Minibinder design against the UPF0102 protein J6I62_03425

The target is J6I62_03425, a UPF0102 protein from Bacillota, and the sequence used may be one domain of it. The site spans strands near its C-terminus, nearby loops and one side of a helix. The binder is a 92-residue minibinder. All structures and effects described here are computed, and none comes from a binding measurement.

Target sequence: MAKKKLGRDGESVAASFLKEKGYIILERNFAYRRGEIDIIAKLGKTLHFVEVKTRKSTLYGTPAMTVTTLKQQKIFNTAAYYLQKNGILNSPCSFDVIELFKFPDGRFAVNHIENAFEG

Starting binder, the initial lead: SEEEREFIKFLKARFAAIVDAIGYVIARQKALGKEFSEEDKELLKKLGKLIAKIRAKIKGGIYDDEFVSLSYEFFSTADKLFANHFHIIPPN

Predicted structure:
Amino acid sequence: MAKKKLGRDGESVAASFLKEKGYIILERNFAYRRGEIDIIAKLGKTLHFVEVKTRKSTLYGTPAMTVTTLKQQKIFNTAAYYLQKNGILNSPCSFDVIELFKFPDGRFAVNHIENAFEG
Amino acid sequence: SEEEREFIKFLKARFAAIVDAIGYVIARQKALGKEFSEEDKELLKKLGKLIAKIRAKIKGGIYDDEFVSLSYEFFSTADKLFANHFHIIPPN
Repeated sequence: MAKKKLGRDGESVAASFLKEKGYIILERNFAYRRGEIDIIAKLGKTLHFVEVKTRKSTLYGTPAMTVTTLKQQKIFNTAAYYLQKNGILNSPCSFDVIELFKFPDGRFAVNHIENAFEG
Repeated sequence: SEEEREFIKFLKARFAAIVDAIGYVIARQKALGKEFSEEDKELLKKLGKLIAKIRAKIKGGIYDDEFVSLSYEFFSTADKLFANHFHIIPPN
């Protein structure tokens, strides 16, 4: 219950962060078969496929190392479907991680890692 | 009172979460091979002293006005460090 609420709140915060930075949000929770992409956004000509990871408390570690190879494959397949569905042929793509650290007072600390893993 | 116990519990939880976040900042800078600025070095020195004092209060079970004052000074000092290293989004 708390885990789902924390993650859902974090996705909205991440979307707002991207909008503030000039990204256009194209999709949220875009799903295909067994894969899902939390946020699909655009900045300039580049499409950003974003995985959002929210932590209430964190021990030392990097956000990029928490996206498993299996999860990356699901994201790649879902992104490929998105591109085909929308007739997108030649856009640069970036696979990003946004890590959010939630403080008890409701604030978030944001770390956006562009190209966190290869597409 | 029950209200005082809940307030102390809140302060301790917030303290623990912020200590974890400071550790993340330190680990991140080390992994990137970056030196802390002189401002950050002074903030980290102050944070270390505050952590030691707050931990001593907690170990002794002493939740007096000084414990509360130290806690808020710690929170305020930590916020300055975080502003240098994260994009901070307020509540709402």

The binder approaches with helices 1 and 3 and a C-terminal strand, which pairs with the target's backbone at Phe108 and Val110. Every change is made to the binder.

Trial 1 combines R14E, F86Y and P90V, and the predicted result is weaker binding. In helix 1, Arg14 forms a salt bridge with the target's Asp105, which glutamate would probably repel. Loop residue Phe86 rests on the target's Ala109, while Pro90 only grazes its Arg107. The variant has no reliable pose, and no single change can be blamed.

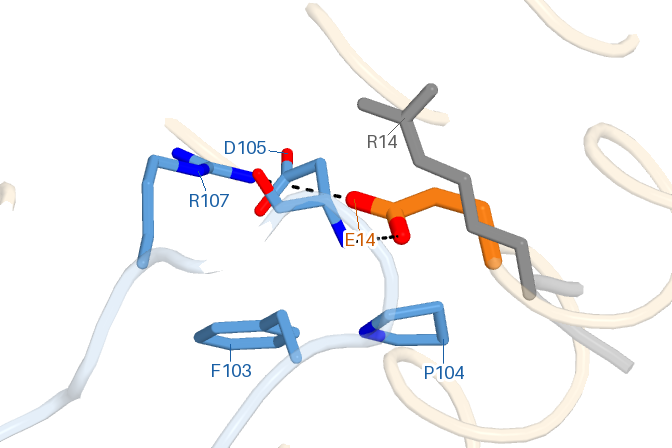
R14E beside the target's Phe103, Pro104, Asp105 and Arg107, with the old side chain gray, the new one orange and target residues blue. These views use one predicted model apiece and draw its polar contacts as dashes; only those that persist from model to model count as bonds in the text.

Trial 2 makes I18L and G23Q in helix 1, and predicted binding holds steady. Ile18 packs against the target's Phe103, and Gly23 hardly reaches its Tyr60. Leucine keeps the hydrophobic character, but the variant's placement is too uncertain to read new contacts. Neither change is kept.

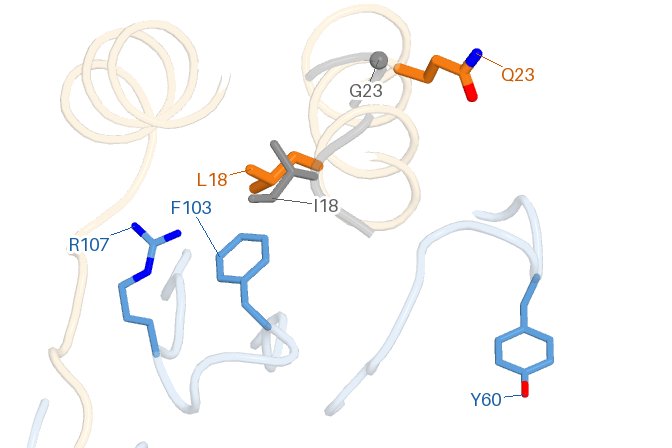
I18L and G23Q with the target's Tyr60, Phe103 and Arg107.

Trial 3, D79E in helix 3, is predicted to reduce binding. Asp79 forms a salt bridge with the target's Arg107. Glutamate keeps the charge on a longer side chain, so charge alone seems insufficient, though no dependable pose shows why.

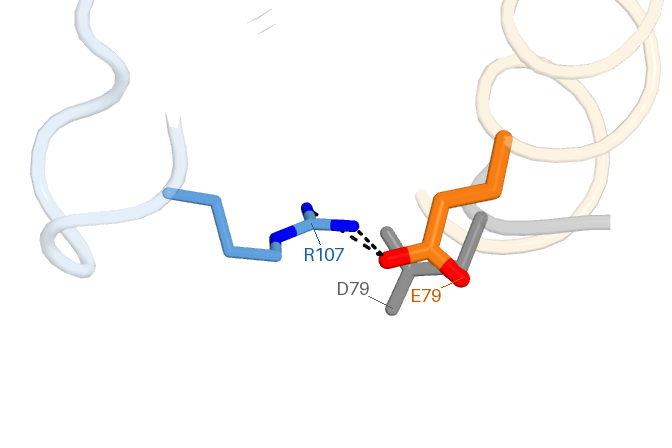
D79E with the target's Arg107.

In trial 4, the complex bearing D79Y is likely about as tight as with the current lead. Tyrosine gives up the salt bridge and lies against the target's Arg107, so packing may make up for the lost charge pair. Asp79 stays.

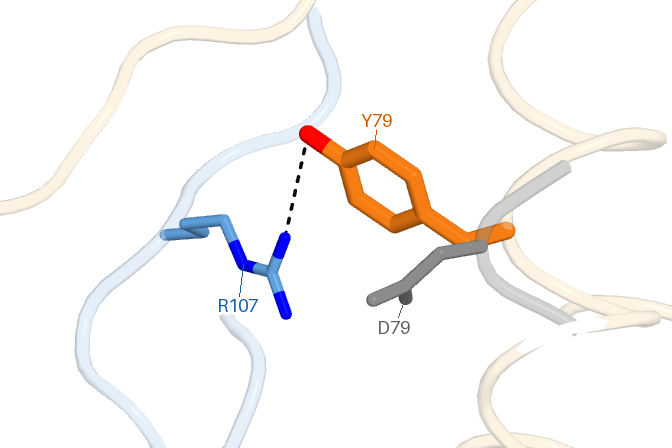
D79Y with the target's Arg107.

In trial 5, F86Y and I88T make the modelled interaction weaker. Phe86 and the strand residue Ile88 both pack on the target's Ala109. Each change adds a hydroxyl, which may suit this nonpolar patch poorly, but the variant cannot be placed with confidence.

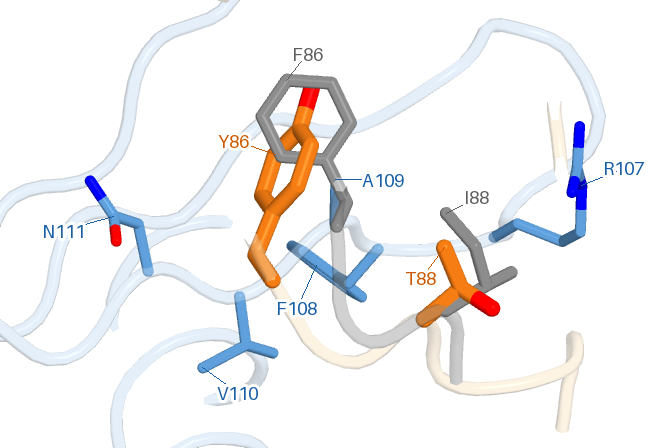
F86Y and I88T with the target's strand from Arg107 to Asn111.

Trial 6 sets A21P against the current lead, and its predicted binding is superior. Like alanine, proline at this helix 1 position packs on the target's Phe101 and Phe103. The binder's Tyr24 gains packing on Glu99, and its Phe86 on Phe101. Proline usually strains a helix, but here its larger nonpolar surface or a small shift in the helix may improve the fit. This variant becomes the current lead.

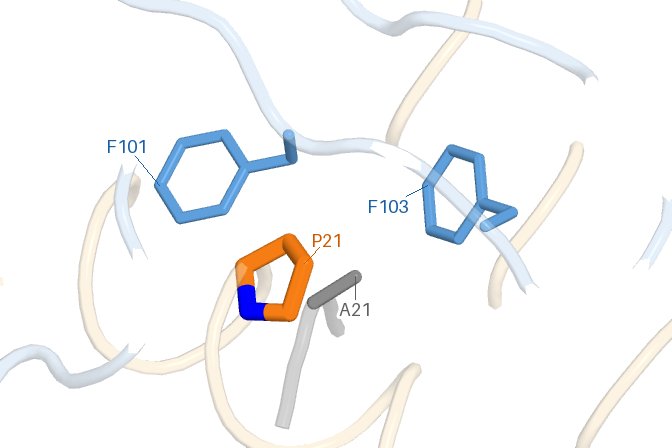
A21P with the target's Phe101 and Phe103.

Trial 7 pairs I18V with P90W, and the computed effect is weaker binding. Valine shortens the side chain that meets the target's Phe103, while tryptophan adds bulk where proline only brushes Arg107. Either could be responsible, and no clear pose emerges.

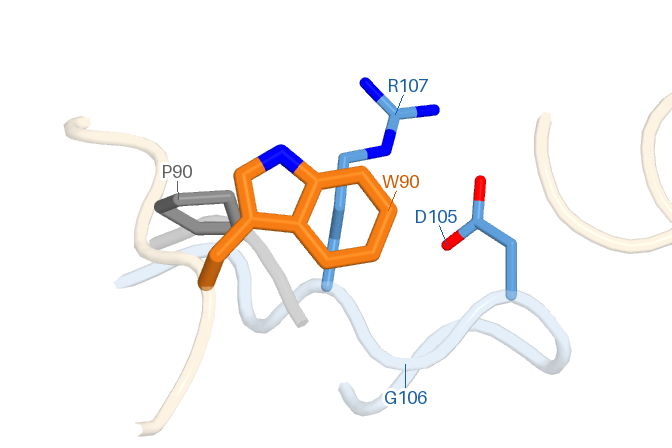
P90W with the target's Asp105, Gly106 and Arg107.

With Y24E, A27L and P91K in trial 8, predicted binding deteriorates sharply. In helix 1, Tyr24 hydrogen bonds to the target's Glu99 and Asn111 and packs on Glu99 and Phe101. Ala27 skims the target's Gly61, and loop residue Pro91 rests on its Gly106 and Arg107. The new glutamate and lysine could each face a like charge, although the pose is too uncertain to confirm this.

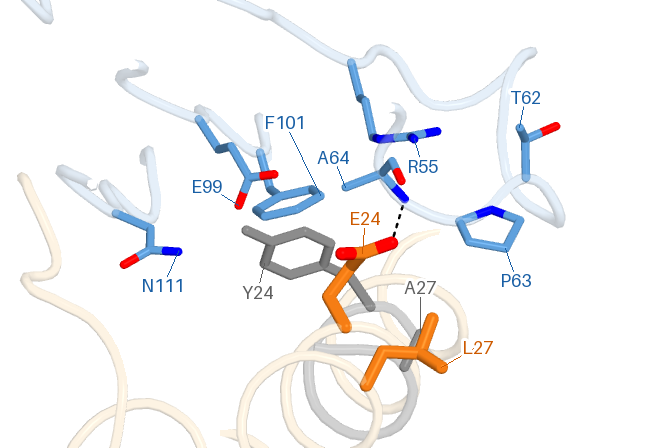
Y24E and A27L with target residues including Pro63, Glu99, Phe101 and Asn111.

Trial 9, I26K in helix 1, is predicted to reduce binding. Ile26 has no persistent contact with the target and the variant has no trustworthy pose, so contacts do not explain the result.

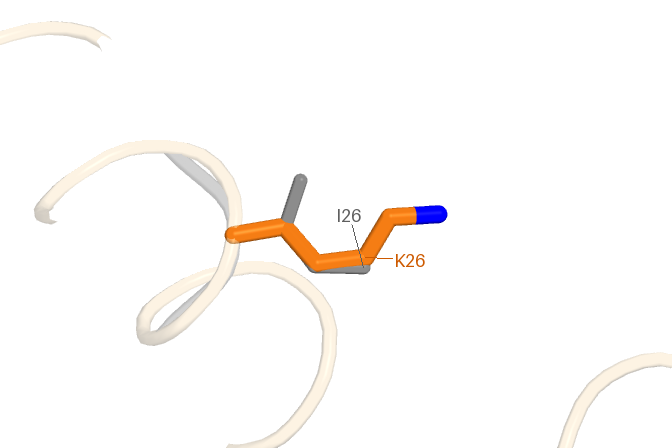
I26K, with the variant laid onto the earlier design's pose and no target residue near enough to draw.

In trial 10, the complex bearing R14A, P21Q and F86L is likely no tighter or looser than with the current lead. Ala14 loses the salt bridge to the target's Asp105 and just brushes Pro104. Gln21 keeps the packing on Phe101 and Phe103 and adds a hydrogen bond to the target's Arg55. Leu86 only skims the strand, where phenylalanine covers Phe101, Ala109 and Asn111. The binder's Tyr24 loses packing, while its Ala17 reaches Phe101 and its Arg28 hydrogen bonds to Asn111. Gains and losses may cancel, and the lead stands.

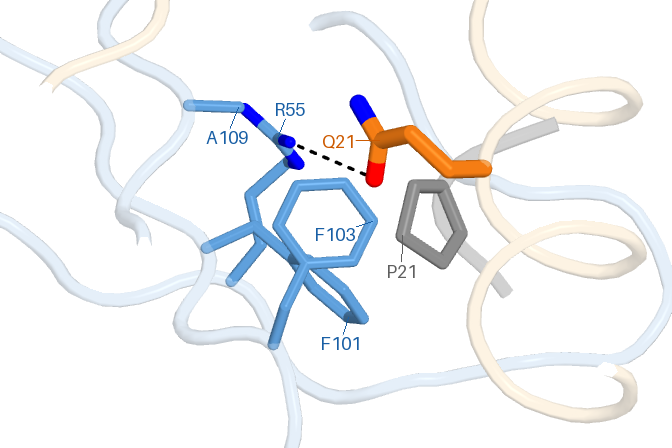
P21Q with the target's Arg55, Phe101, Phe103 and Ala109.

In trial 11, Y24F and D79T make the predicted interaction much weaker. Phenylalanine lacks the hydroxyl that can hydrogen bond to the target's Glu99 and Asn111, and threonine cannot form the salt bridge to Arg107. Since D79Y gives up that bridge at no evident cost, the hydroxyl is a reasonable suspect. However, the changes are not separated and the pose is unresolved.

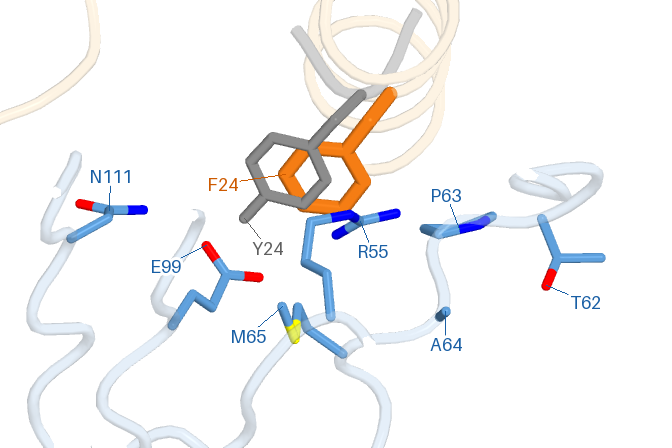
Y24F with target residues including Arg55, Glu99 and Asn111.

Trial 12 compares I89A with the current lead, and its modelled binding is inferior. In the binder's strand, Ile89 makes a backbone hydrogen bond to the target's Phe108 and packs on Val110. No firm pose is available, but alanine can offer the same backbone bond, so lost side-chain packing or lower strand propensity is the likelier cause.

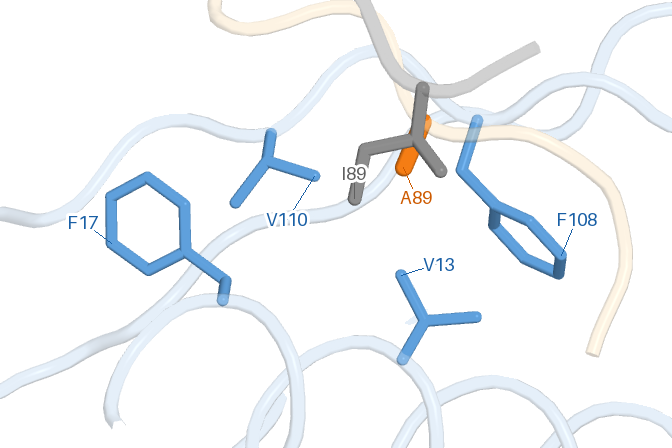
I89A with the target's Val13, Phe17, Phe108 and Val110.

Trial 13 combines D20Q, P21L and F82I, and the predicted result is tighter binding. In helix 1, Asp20 grazes the target's Ser57 and Thr58, whereas Gln20 packs on Tyr60. Leu21 also reaches Tyr60 while keeping Phe101 and Phe103. In helix 3, Ile82 makes only slight contact with Phe103, on which Phe82 packs. The binder's Phe10 gains the target's Pro104 and Asp105, and its Ala17 gains Ser57, though Tyr24 loses packing on Glu99. Broader packing along helix 1 may explain the gain, and all three changes enter the current lead.

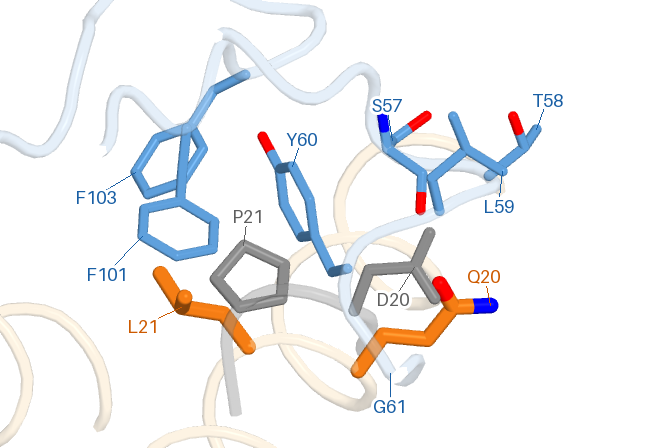
D20Q and P21L with the target's Ser57 to Gly61 loop, Phe101 and Phe103.

With R14Q and Q20D in trial 14, predicted binding improves greatly. Arg14 pairs with the target's Asp105 but also sits near the like charge of Arg107. Neutral Gln14 packs on Asp105 and hydrogen bonds to both its side chain and its backbone. The restored Asp20 only brushes Ser57 and Thr58, and positions 20 and 21 both leave Tyr60. The binder's Ala13 gains Pro104 and its Tyr24 gains Thr58, while Ala17 loses Ser57 and His87 loses a hydrogen bond to the target's Glu20. A close fit to the Asp105 loop without repulsion is a plausible cause, though R14Q is not tested alone. Both changes carry forward.

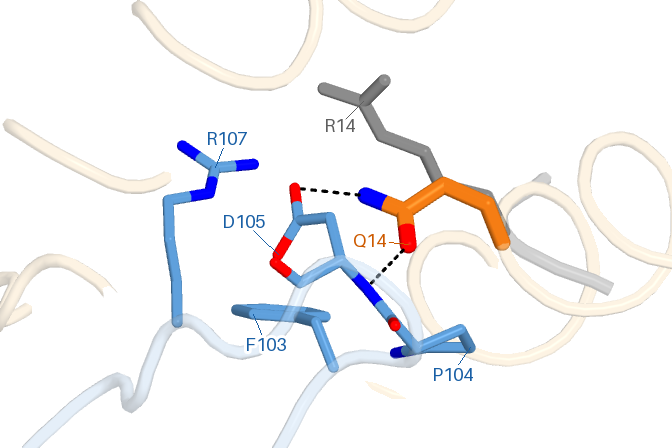
R14Q with the target's Phe103, Pro104, Asp105 and Arg107.

Trial 15 makes A27V, I82A and F86M, which together are predicted to reduce binding. Val27 grazes the target's Pro63 instead of Gly61, and Ala82 loses isoleucine's light contact with Phe103 and Ala109. Met86 covers the same residues as phenylalanine: Phe101, Ala109, Val110 and Asn111. The binder's Ala17 shifts from Pro104 to Phe103, and its Tyr24 leaves Thr58. These modest differences point to no clear cause.

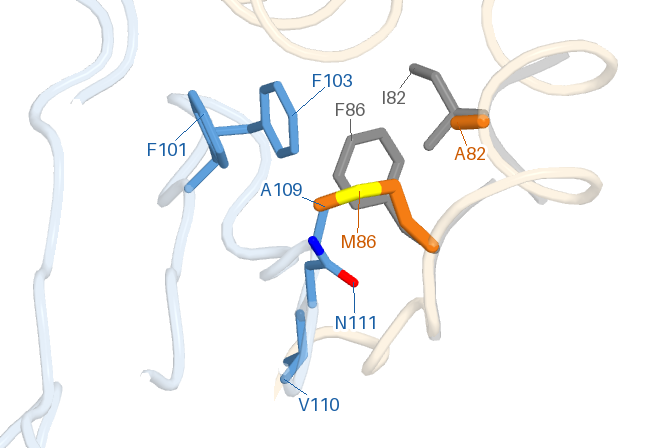
F86M and I82A with the target's Phe101, Phe103, Ala109, Val110 and Asn111.

In trial 16, the complex bearing F10Y, Q14N and I18F is likely far looser than with the current lead. Tyr10 keeps the target's Asp105 but loses Pro104, and Asn14 loses glutamine's hydrogen bonds and scarcely meets that loop. Phe18 still packs on Phe103. The binder's Ala27 gains Pro63, while its Tyr24 loses Thr58. Asparagine may be too short to reach its partner, though the other changes could contribute.

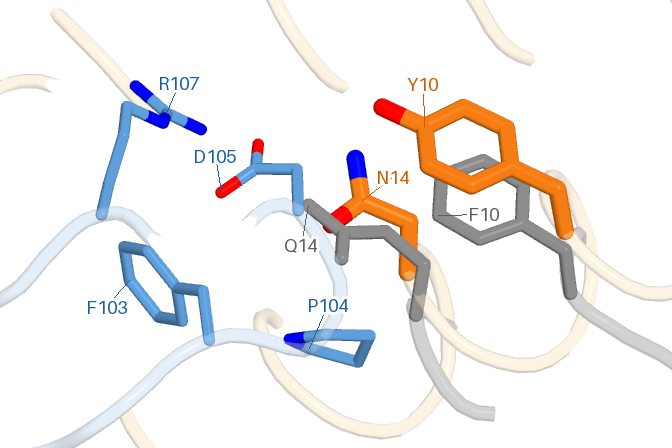
Q14N and F10Y with the target's Phe103, Pro104, Asp105 and Arg107.

The best design is the trial 14 variant, which differs from the start by R14Q, A21L and F82I. Its interface is modelled with confidence, and it is predicted to bind far better than the starting binder.

Final sequence: SEEEREFIKFLKAQFAAIVDLIGYVIARQKALGKEFSEEDKELLKKLGKLIAKIRAKIKGGIYDDEFVSLSYEFFSTADKLIANHFHIIPPN

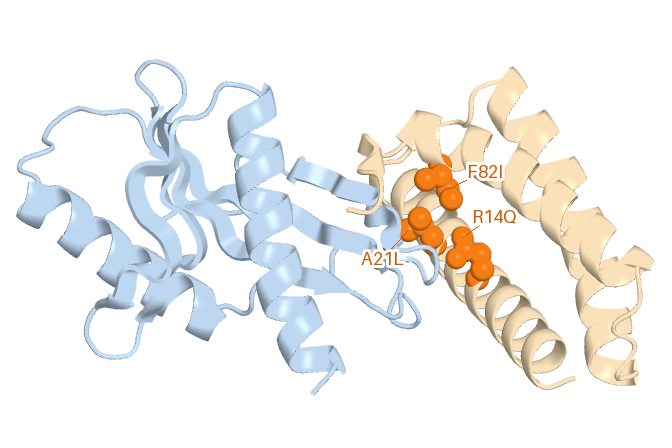
The final complex, with the target pale blue, the binder pale orange and side chains that differ from the start as orange spheres.

The predictions favor a binder that covers the target's Phe101 and Phe103 with nonpolar side chains, here Ile18, Leu21 and Phe86. Position 21 appears to benefit from more bulk than alanine. At the target's Pro104 and Asp105, they favor packing from Phe10, Ala13 and Ala17, together with a neutral hydrogen-bonding side chain of glutamine's length at position 14. Tyrosine suits position 24, offering a ring to Phe101 and a hydroxyl to Glu99, while Arg28 hydrogen bonds to Asn111. The binder's strand pairs with Phe108 and Val110 through His87 and Ile89, with Ile88 on Ala109 and a large hydrophobic side chain preferred at 89. Against the target's Arg107, Pro91 supplies packing, and aspartate or tyrosine serves at position 79.

The single changes to avoid, by prediction, are D79E, I26K and I89A. Evidence from combined changes is less direct, but it argues against glutamate or asparagine at 14, replacing Tyr24, and adding hydroxyls at 86 and 88.